Anti-anti-sigma regulatory factor and a helical minibinder, one mutant at a time

Target, the anti-anti-sigma regulatory factor (antagonist of anti-sigma factor) from Cyanobium gracile: MIHPSGILDEVSGRALLGEVCQALSAGEERVVIACEGITFMDSNGFSALVRCLKKVREAGHRLSLQSPGPQMKMVLEMTGTDKIFEVV
Starting minibinder: SEEEKEKFKELAERLRELAGELDELIKELEKKEAEELVKEFKEKAKDPKNIEKAKKFFQKIFVKLVLKYPDNKELFHIFFSIVQAFIKMQQLGQ

This is the structural model for those sequences.
């Protein structure tokens, strides 16, 4: 389980993608991002989150977002991507 | 209030501008499968009464394109600007 915290932006998003890729290399079939610690997600952070989803899907695996905060939930709902991301 | 209605009108105009920017970007990406959805988004964005319909077309466009162009910063900037406009409109009760 991966635990990003603070603002999900370009820098922390790149780090998150690296952690996801490492989890996939370790053979994890379900990658879980614990989103409780994310206080805000900007456009570059959202781009990074989508890149995580793409990487996991290309590996034939599943990505789950656990406990997204209010701002993150609103972005997912407004973009319609709440139907793409599995939220737990 | 009249102030909230005027602000909503300003957001709707901004949405029309963003729809035009999105249309130009989609044409540059030569993504013909999204062009009809963008035409519908632009059309619905012309009238504030159709904002909920515009949101539905926007969501279809975003879902269709997001996994194909995850590194396109301009695309995500335009999308996020549209999302912020929708959020502000929703907060105004329109």
The structures are computer models, and every effect on binding given here is a computed interface score, not a laboratory measurement.

The first mutant carries Q59E, K68R and F76L. In the starting design, the side chain of binder Gln59, on the third helix, hydrogen-bonds to the backbone of target Glu77 and Met78 and rests against Thr79 and Gly80. Binder Lys68, in the loop after that helix, only grazes target Lys54. Binder Phe76, on the fourth helix, lies against target Phe46, Ser47 and Val50. Together the mutations are predicted to be deleterious, so the starting design remains the current lead. Glu59 keeps Thr79 and Gly80 but loses both hydrogen bonds, Arg68 has no lasting contact, and Leu76 only brushes Ser43 and Ser47. A likely factor is the negative charge placed near the target's own Glu77, though the three mutations can't be separated.

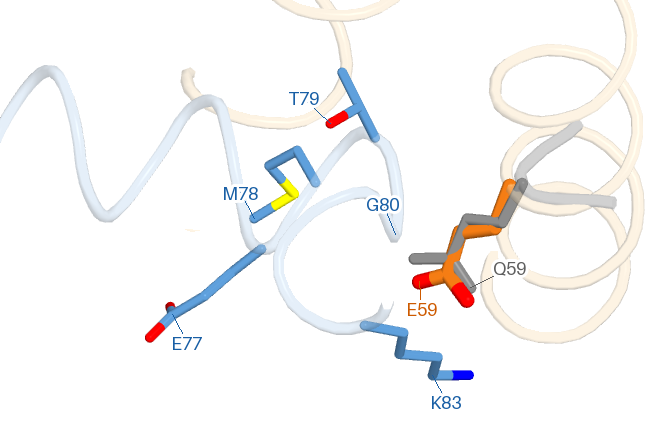
Close-up of Q59E with target residues Glu77, Met78, Thr79 and Gly80; the old side chain is gray, the new one orange and the target blue. The close-ups each come from a single predicted structure, whose polar contacts are dashed; a bond that most other predictions lack is treated as absent in the text.

Next come F58L, K68Y and P70L. Binder Phe58, on the third helix, lightly touches target Met78 and Thr79, and Lys68 grazes Lys54. Pro70, in the loop, hydrogen-bonds through its backbone to target Ser47 and sits against Arg51. This mutant is a much poorer predicted binder, and the lead stands. The model can't place the three new side chains reliably, so there are no contacts from which to argue a cause. Losing the aromatic ring at 58 is one candidate among three.

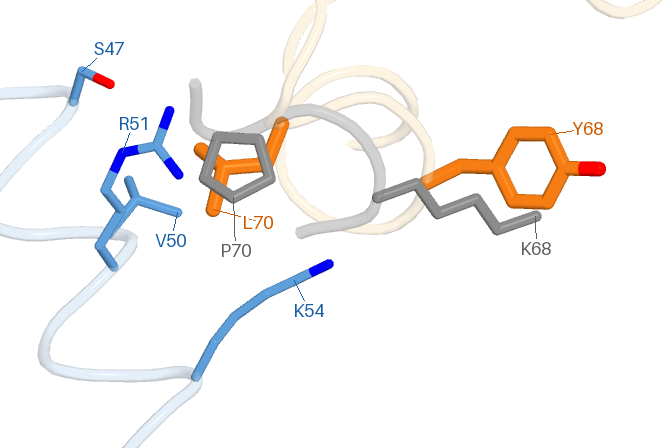
Close-up of P70L and K68Y with target residues Ser47, Val50, Arg51 and Lys54.

The next mutant has a single mutation, F62T. Binder Phe62, on the third helix, packs against target Phe46, Thr79 and Thr81. The change is predicted to be strongly beneficial, and this mutant becomes the current lead. Thr62 touches only Thr79. Around it, Phe58 now reaches Thr79 and Leu67 reaches Ile84, while Gln59 loses its bond to the Met78 backbone and Leu67 loses a backbone hydrogen bond to Lys54. Counting contacts would not predict this result. Perhaps a small, partly polar side chain simply suits the space beside the target's threonines better than a bulky ring.

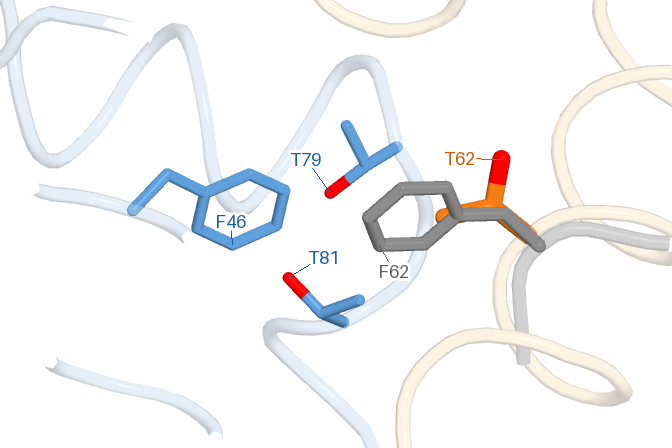
Close-up of F62T with target residues Phe46, Thr79 and Thr81.

Now Q59L, P70Q and H77V are made together. In this lead, Gln59 hydrogen-bonds to the backbone of target Glu77 and sits against Thr79 and Gly80. Pro70 has its backbone bond to Ser47 and its contact with Arg51, and His77, on the fourth helix, skims Ser43. The mutant is predicted to be strongly deleterious and is dropped. Gln70 actually gains contacts, including a hydrogen bond to Lys54, and Val77 skims Ser43 as before. Leu59, however, keeps only Thr79. A hydrocarbon side chain can't replace the lost hydrogen bond, which may be part of the reason, but the trio doesn't isolate it.

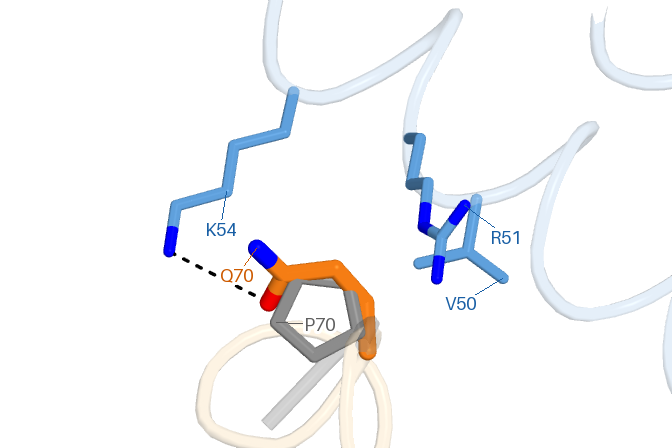
Close-up of P70Q with target residues Val50, Arg51 and Lys54.

V63I is tried alone. Binder Val63, on the third helix, rests against target Gly80. The mutation is predicted to be neutral, so the lead is kept. Ile63 makes the same contact, as might be expected when one branched hydrophobic side chain replaces another only slightly smaller.

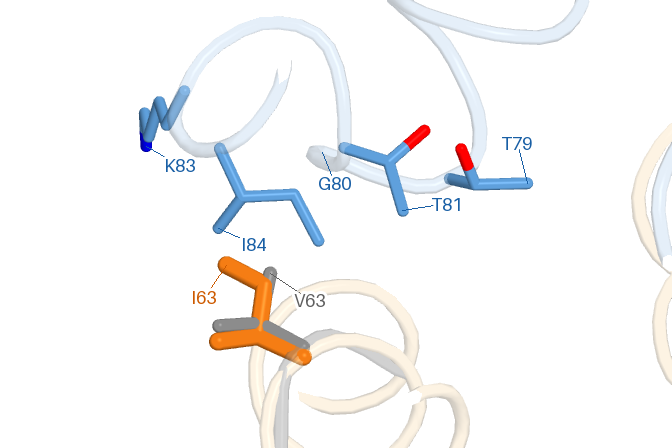
Close-up of V63I with target residues Thr79, Gly80, Thr81 and Ile84.

The next mutant combines P70S, V83T and A85T. Pro70 makes its backbone hydrogen bond to target Ser47 and touches Arg51. Binder Val83, on the fourth helix, packs against target Val75 and Met78, while Ala85, on the same helix, has no lasting target contact. The mutant is a better predicted binder and becomes the current lead. Ser70 keeps the backbone bond and adds Val50, Thr83 trades Val75 for Thr79, and Thr85 still touches nothing on the target. Gln59 regains its bond to the Met78 backbone, although binder Asp71 loses a salt bridge with Arg51. Threonine's mix of methyl and hydroxyl may suit a spot between Met78 and Thr79, but the credit can't be divided among the three.

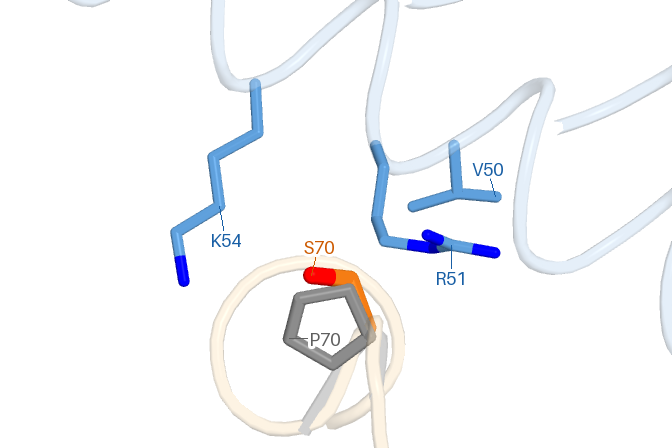
Close-up of P70S with target residues Val50, Arg51 and Lys54.

Q59N, D71N and T83H follow. Gln59 again bonds to the backbone of both Glu77 and Met78 and lies against Thr79 and Gly80. Asp71, in the loop, brushes target Ser47 and Arg51, and Thr83 sits against Met78 and Thr79. This is a far poorer predicted binder, and the lead doesn't change. His83 gains a hydrogen bond to the Met78 backbone, yet Asn59 is left with only glancing contacts and no hydrogen bond, and Asn71 just brushes Arg51. Asparagine has the same amide as glutamine on a shorter side chain, so reduced reach at 59 is a plausible contributor.

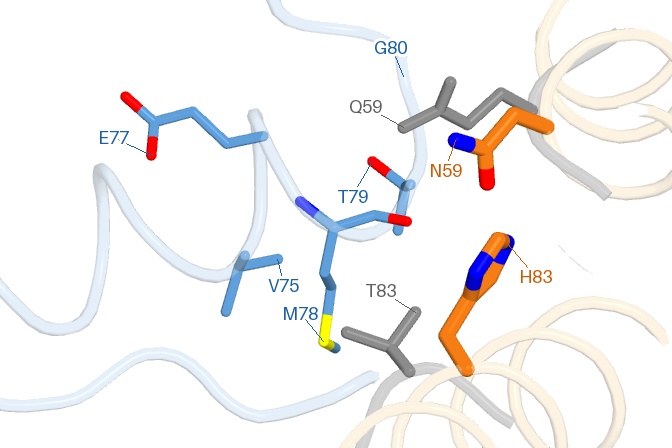
Close-up of Q59N and T83H with target residues Val75, Glu77, Met78, Thr79 and Gly80.

L67F is another single mutation. Binder Leu67, near the end of the third helix, packs against target Leu53 and Lys54 and makes a backbone hydrogen bond to Lys54. The swap is predicted to be neutral, and the lead stays. Phe67 keeps all of that and adds Val50 and Ile84, while neighbouring Ser70 loses its contacts with Val50 and Arg51. Those gains and losses may roughly cancel.

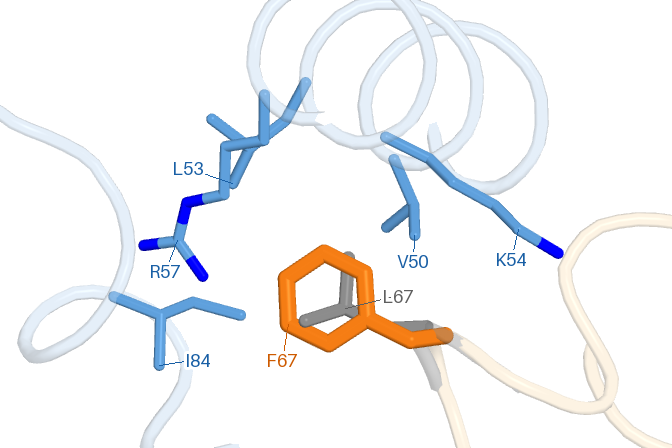
Close-up of L67F with target residues Val50, Leu53, Lys54 and Ile84.

F58L now appears by itself. In the current lead, Phe58 packs against target Thr79. Alone, the mutation is predicted to be deleterious, and it is not carried forward. Leu58 has no lasting contact with the target. The smaller, non-aromatic side chain probably gives up surface that the ring was covering.

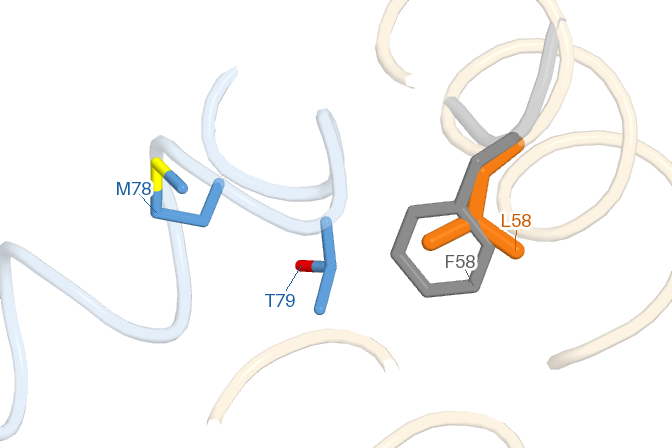
Close-up of F58L with target residues Met78 and Thr79.

H77D is next, replacing a binder histidine that barely meets target Ser43. The prediction is neutral, so nothing is carried forward. Asp77 does form a hydrogen bond to Ser43, and nearby binder Lys73 gains one to Asn44 but gives up its salt bridge with Glu10. The new polar contacts may only pay for the lost one.

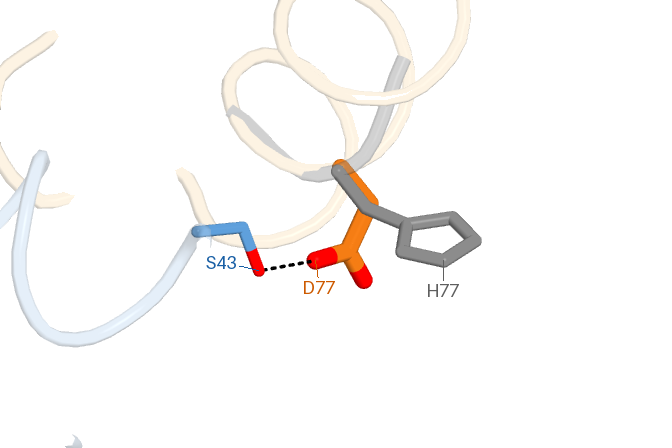
Close-up of H77D with target residue Ser43.

The next mutant has K68P, F86L and Q90E. Lys68 grazes target Lys54. Phe86 and Gln90 are both on the fourth helix, where Phe86 packs against Met78 and Gln90 touches the same methionine lightly. The set is predicted to be beneficial, and the mutant becomes the current lead. Pro68 still grazes Lys54, Leu86 still packs against Met78, and Glu90 now makes a fuller contact there. Leu67 also reaches Val50. Leucine may do the hydrophobic job beside Met78 with less bulk than phenylalanine, but no single mutation can be given the gain.

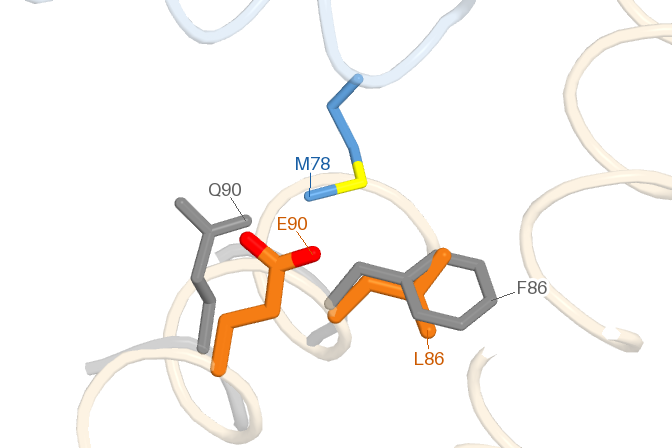
Close-up of F86L and Q90E with target residue Met78.

Q59Y, F76N and T83Y are then combined. Gln59 holds its two backbone hydrogen bonds, to Glu77 and Met78, plus Thr79 and Gly80. Phe76 covers Phe46, Ser47 and Val50, and Thr83 sits against Met78 and Thr79. The result is a far poorer predicted binder, and the lead is unchanged. Tyr59 keeps only Gly80, Asn76 hydrogen-bonds to Ser47 but leaves Phe46 and Val50, and Tyr83 spreads over Met74, Val75 and Met78. Swapping a greasy ring for a polar amide against Phe46 and Val50 looks costly, though the other two changes may contribute.

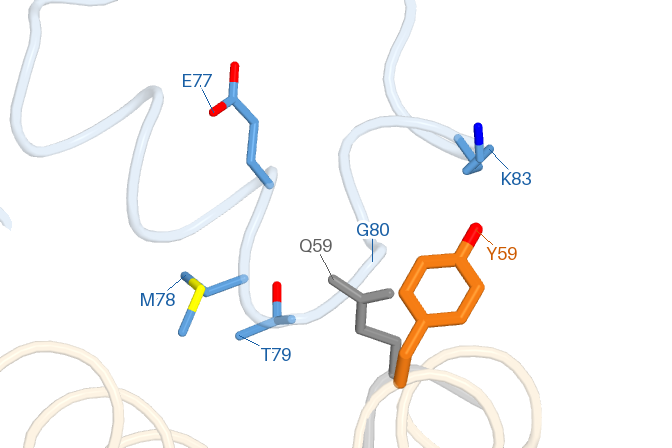
Close-up of Q59Y with target residues Glu77, Met78, Thr79 and Gly80.

V63I and L67F return, this time with L86M. Val63 touches target Gly80, Leu67 covers Val50, Leu53 and Lys54 with its backbone bond to Lys54, and Leu86 sits on Met78. The trio is predicted to be neutral, and the lead stays put. Ile63 and Met86 keep their predecessors' contacts, while Phe67 adds Arg57 and Ile84. All three swaps exchange one hydrophobic side chain for another, which fits the small effect.

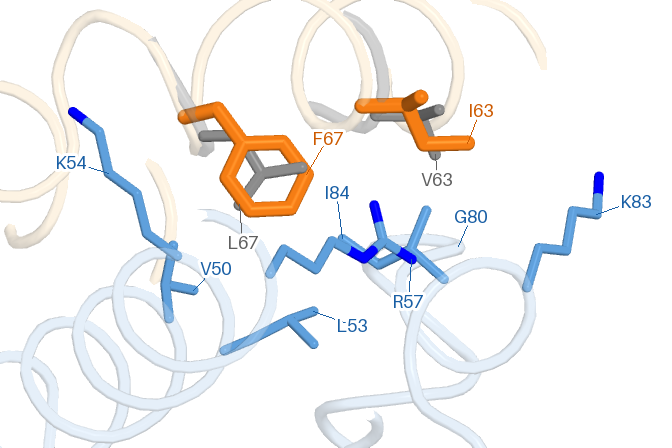
Close-up of L67F and V63I with target residues Val50, Leu53, Lys54, Gly80 and Ile84.

Q59K tests position 59 alone, where glutamine bonds to the backbone of Glu77 and Met78 and rests against Thr79 and Gly80. It is predicted to make no real difference, and the lead is kept. Lys59 loses both hydrogen bonds but forms a salt bridge with target Glu77 and packs against Met78, Thr79 and Gly80. The opposite charges probably make up for what is lost.

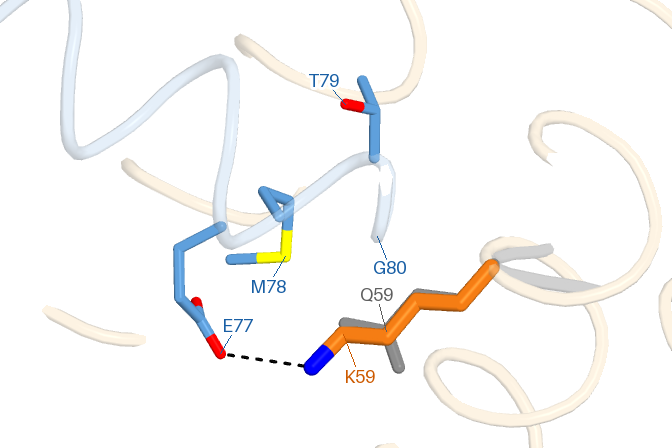
Close-up of Q59K with target residues Glu77, Met78, Thr79 and Gly80.

S70A, H77L and I87R come together. Ser70 has its backbone bond to target Ser47 and contacts with Val50 and Arg51, His77 skims Ser43, and Ile87, on the fourth helix, packs against Met74 and Met78. Predicted binding is about level with the lead, which stays. Ala70 keeps every contact Ser70 had, Leu77 still skims Ser43, and Arg87 holds Met74 but not Met78. Because the bond to Ser47 comes from the binder's backbone, it doesn't depend on the serine hydroxyl, which may explain why alanine is tolerated.

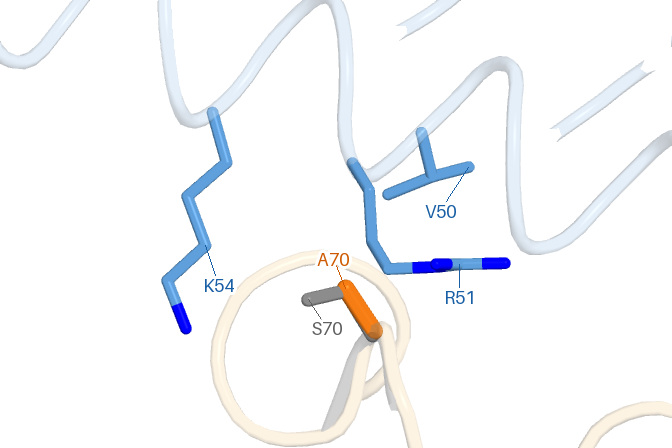
Close-up of S70A with target residues Val50, Arg51 and Lys54.

The next mutant has L67F, P68E and F80H. Leu67 covers Val50, Leu53 and Lys54, Pro68 grazes Lys54, and Phe80, on the fourth helix, packs against target Met41, Asp42, Ser43 and Val75. The combination is predicted to be neutral, so the lead holds. Phe67 adds Ile84, Glu68 still only grazes Lys54, and His80 keeps Asp42 and Ser43 but drops Met41 and Val75. The contacts don't show clearly what offsets that loss.

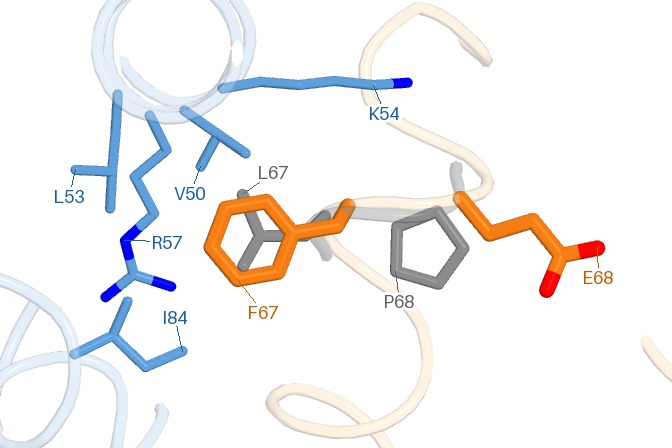
Close-up of L67F and P68E with target residues Val50, Leu53, Lys54 and Ile84.

T62F puts the original phenylalanine back in place of a threonine that touches target Thr79. This is a poorer predicted binder, and the lead keeps its threonine. Phe62 recovers Phe46 and Thr81 as well as Thr79, but Val66 loses Thr81, Leu67 loses Val50 and Phe80 loses Met41. The bulky ring may gain its own contacts at its neighbours' expense.

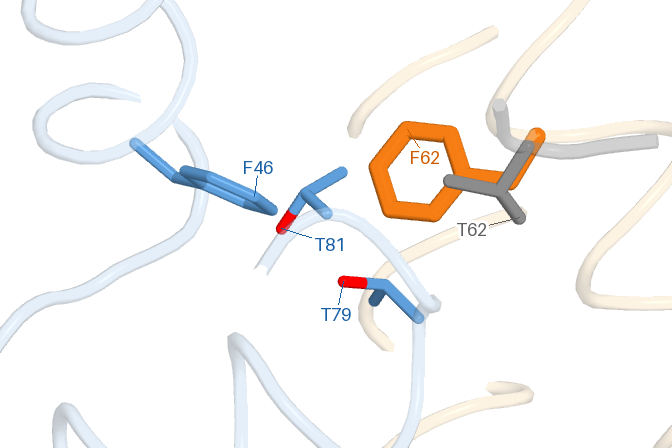
Close-up of T62F with target residues Phe46, Thr79 and Thr81.

Last is H77D again, now on the newer lead, where His77 still only brushes target Ser43. It is predicted to be neutral once more and isn't adopted. Asp77 hydrogen-bonds to Ser43, Lys73 gains Asn44 and loses its salt bridge with Glu10, the same apparent trade as before.

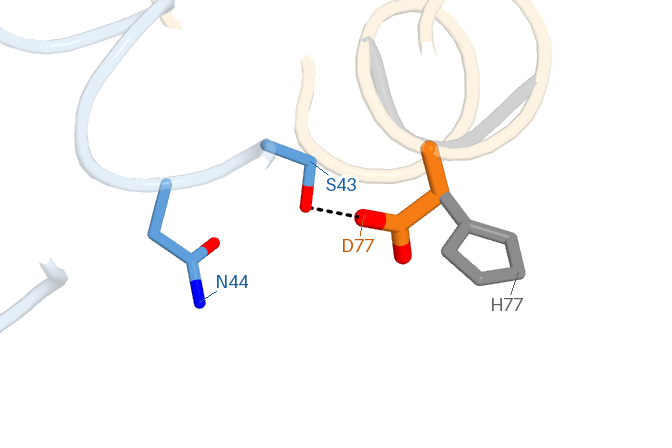
Close-up of H77D with target residues Ser43 and Asn44.

The best design overall is therefore the lead that took on K68P, F86L and Q90E, on top of F62T and then P70S, V83T and A85T. It is a far better predicted binder than the starting design.
Final minibinder: SEEEKEKFKELAERLRELAGELDELIKELEKKEAEELVKEFKEKAKDPKNIEKAKKFFQKITVKLVLPYSDNKELFHIFFSITQTLIKMEQLGQ

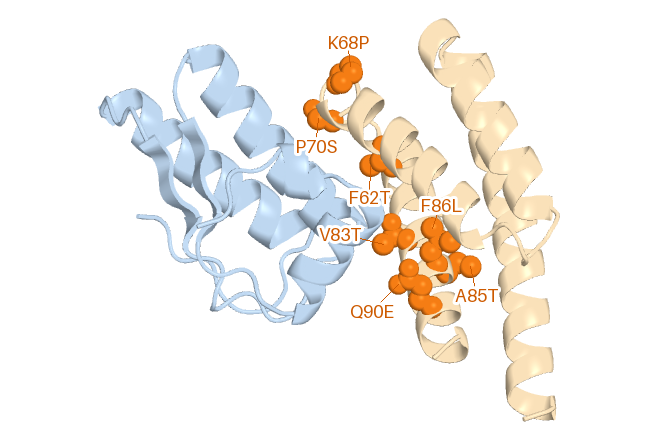
The whole final complex, with the target pale blue, the binder pale orange, and the side chains that differ from the starting design shown as orange spheres.

So what does this target want from a binder? The predictions favor a third helix that lies along target residues 77 to 81 with a small residue at 62. Threonine beats phenylalanine there in both directions, even though phenylalanine touches more, so extra contact is no guarantee of a better design. Position 58 wants its aromatic ring, since leucine alone is worse.

Position 59 wants a side chain that can satisfy the Glu77 region: glutamine through hydrogen bonds to the backbone, or lysine through a salt bridge. Glutamate, leucine, asparagine and tyrosine all sit in losing mutants there, but always with other mutations, so they are best avoided rather than proven harmful.

Positions 63 and 67 need hydrophobic side chains and aren't fussy about which, as isoleucine and phenylalanine do as well as valine and leucine. At 76, keep phenylalanine against Phe46 and Val50; leucine and asparagine appear only in losing combinations. Around Met78, threonine at 83 and leucine at 86 belong to favored sets, methionine at 86 looks tolerable, and histidine or tyrosine at 83 is a risk.

In the loop, position 70 mainly supplies a backbone hydrogen bond to Ser47. Small serine or alanine fits the predictions there, while leucine and glutamine come only in poor combinations. Position 77 offers little: aspartate gains a hydrogen bond to Ser43 with no predicted benefit, twice.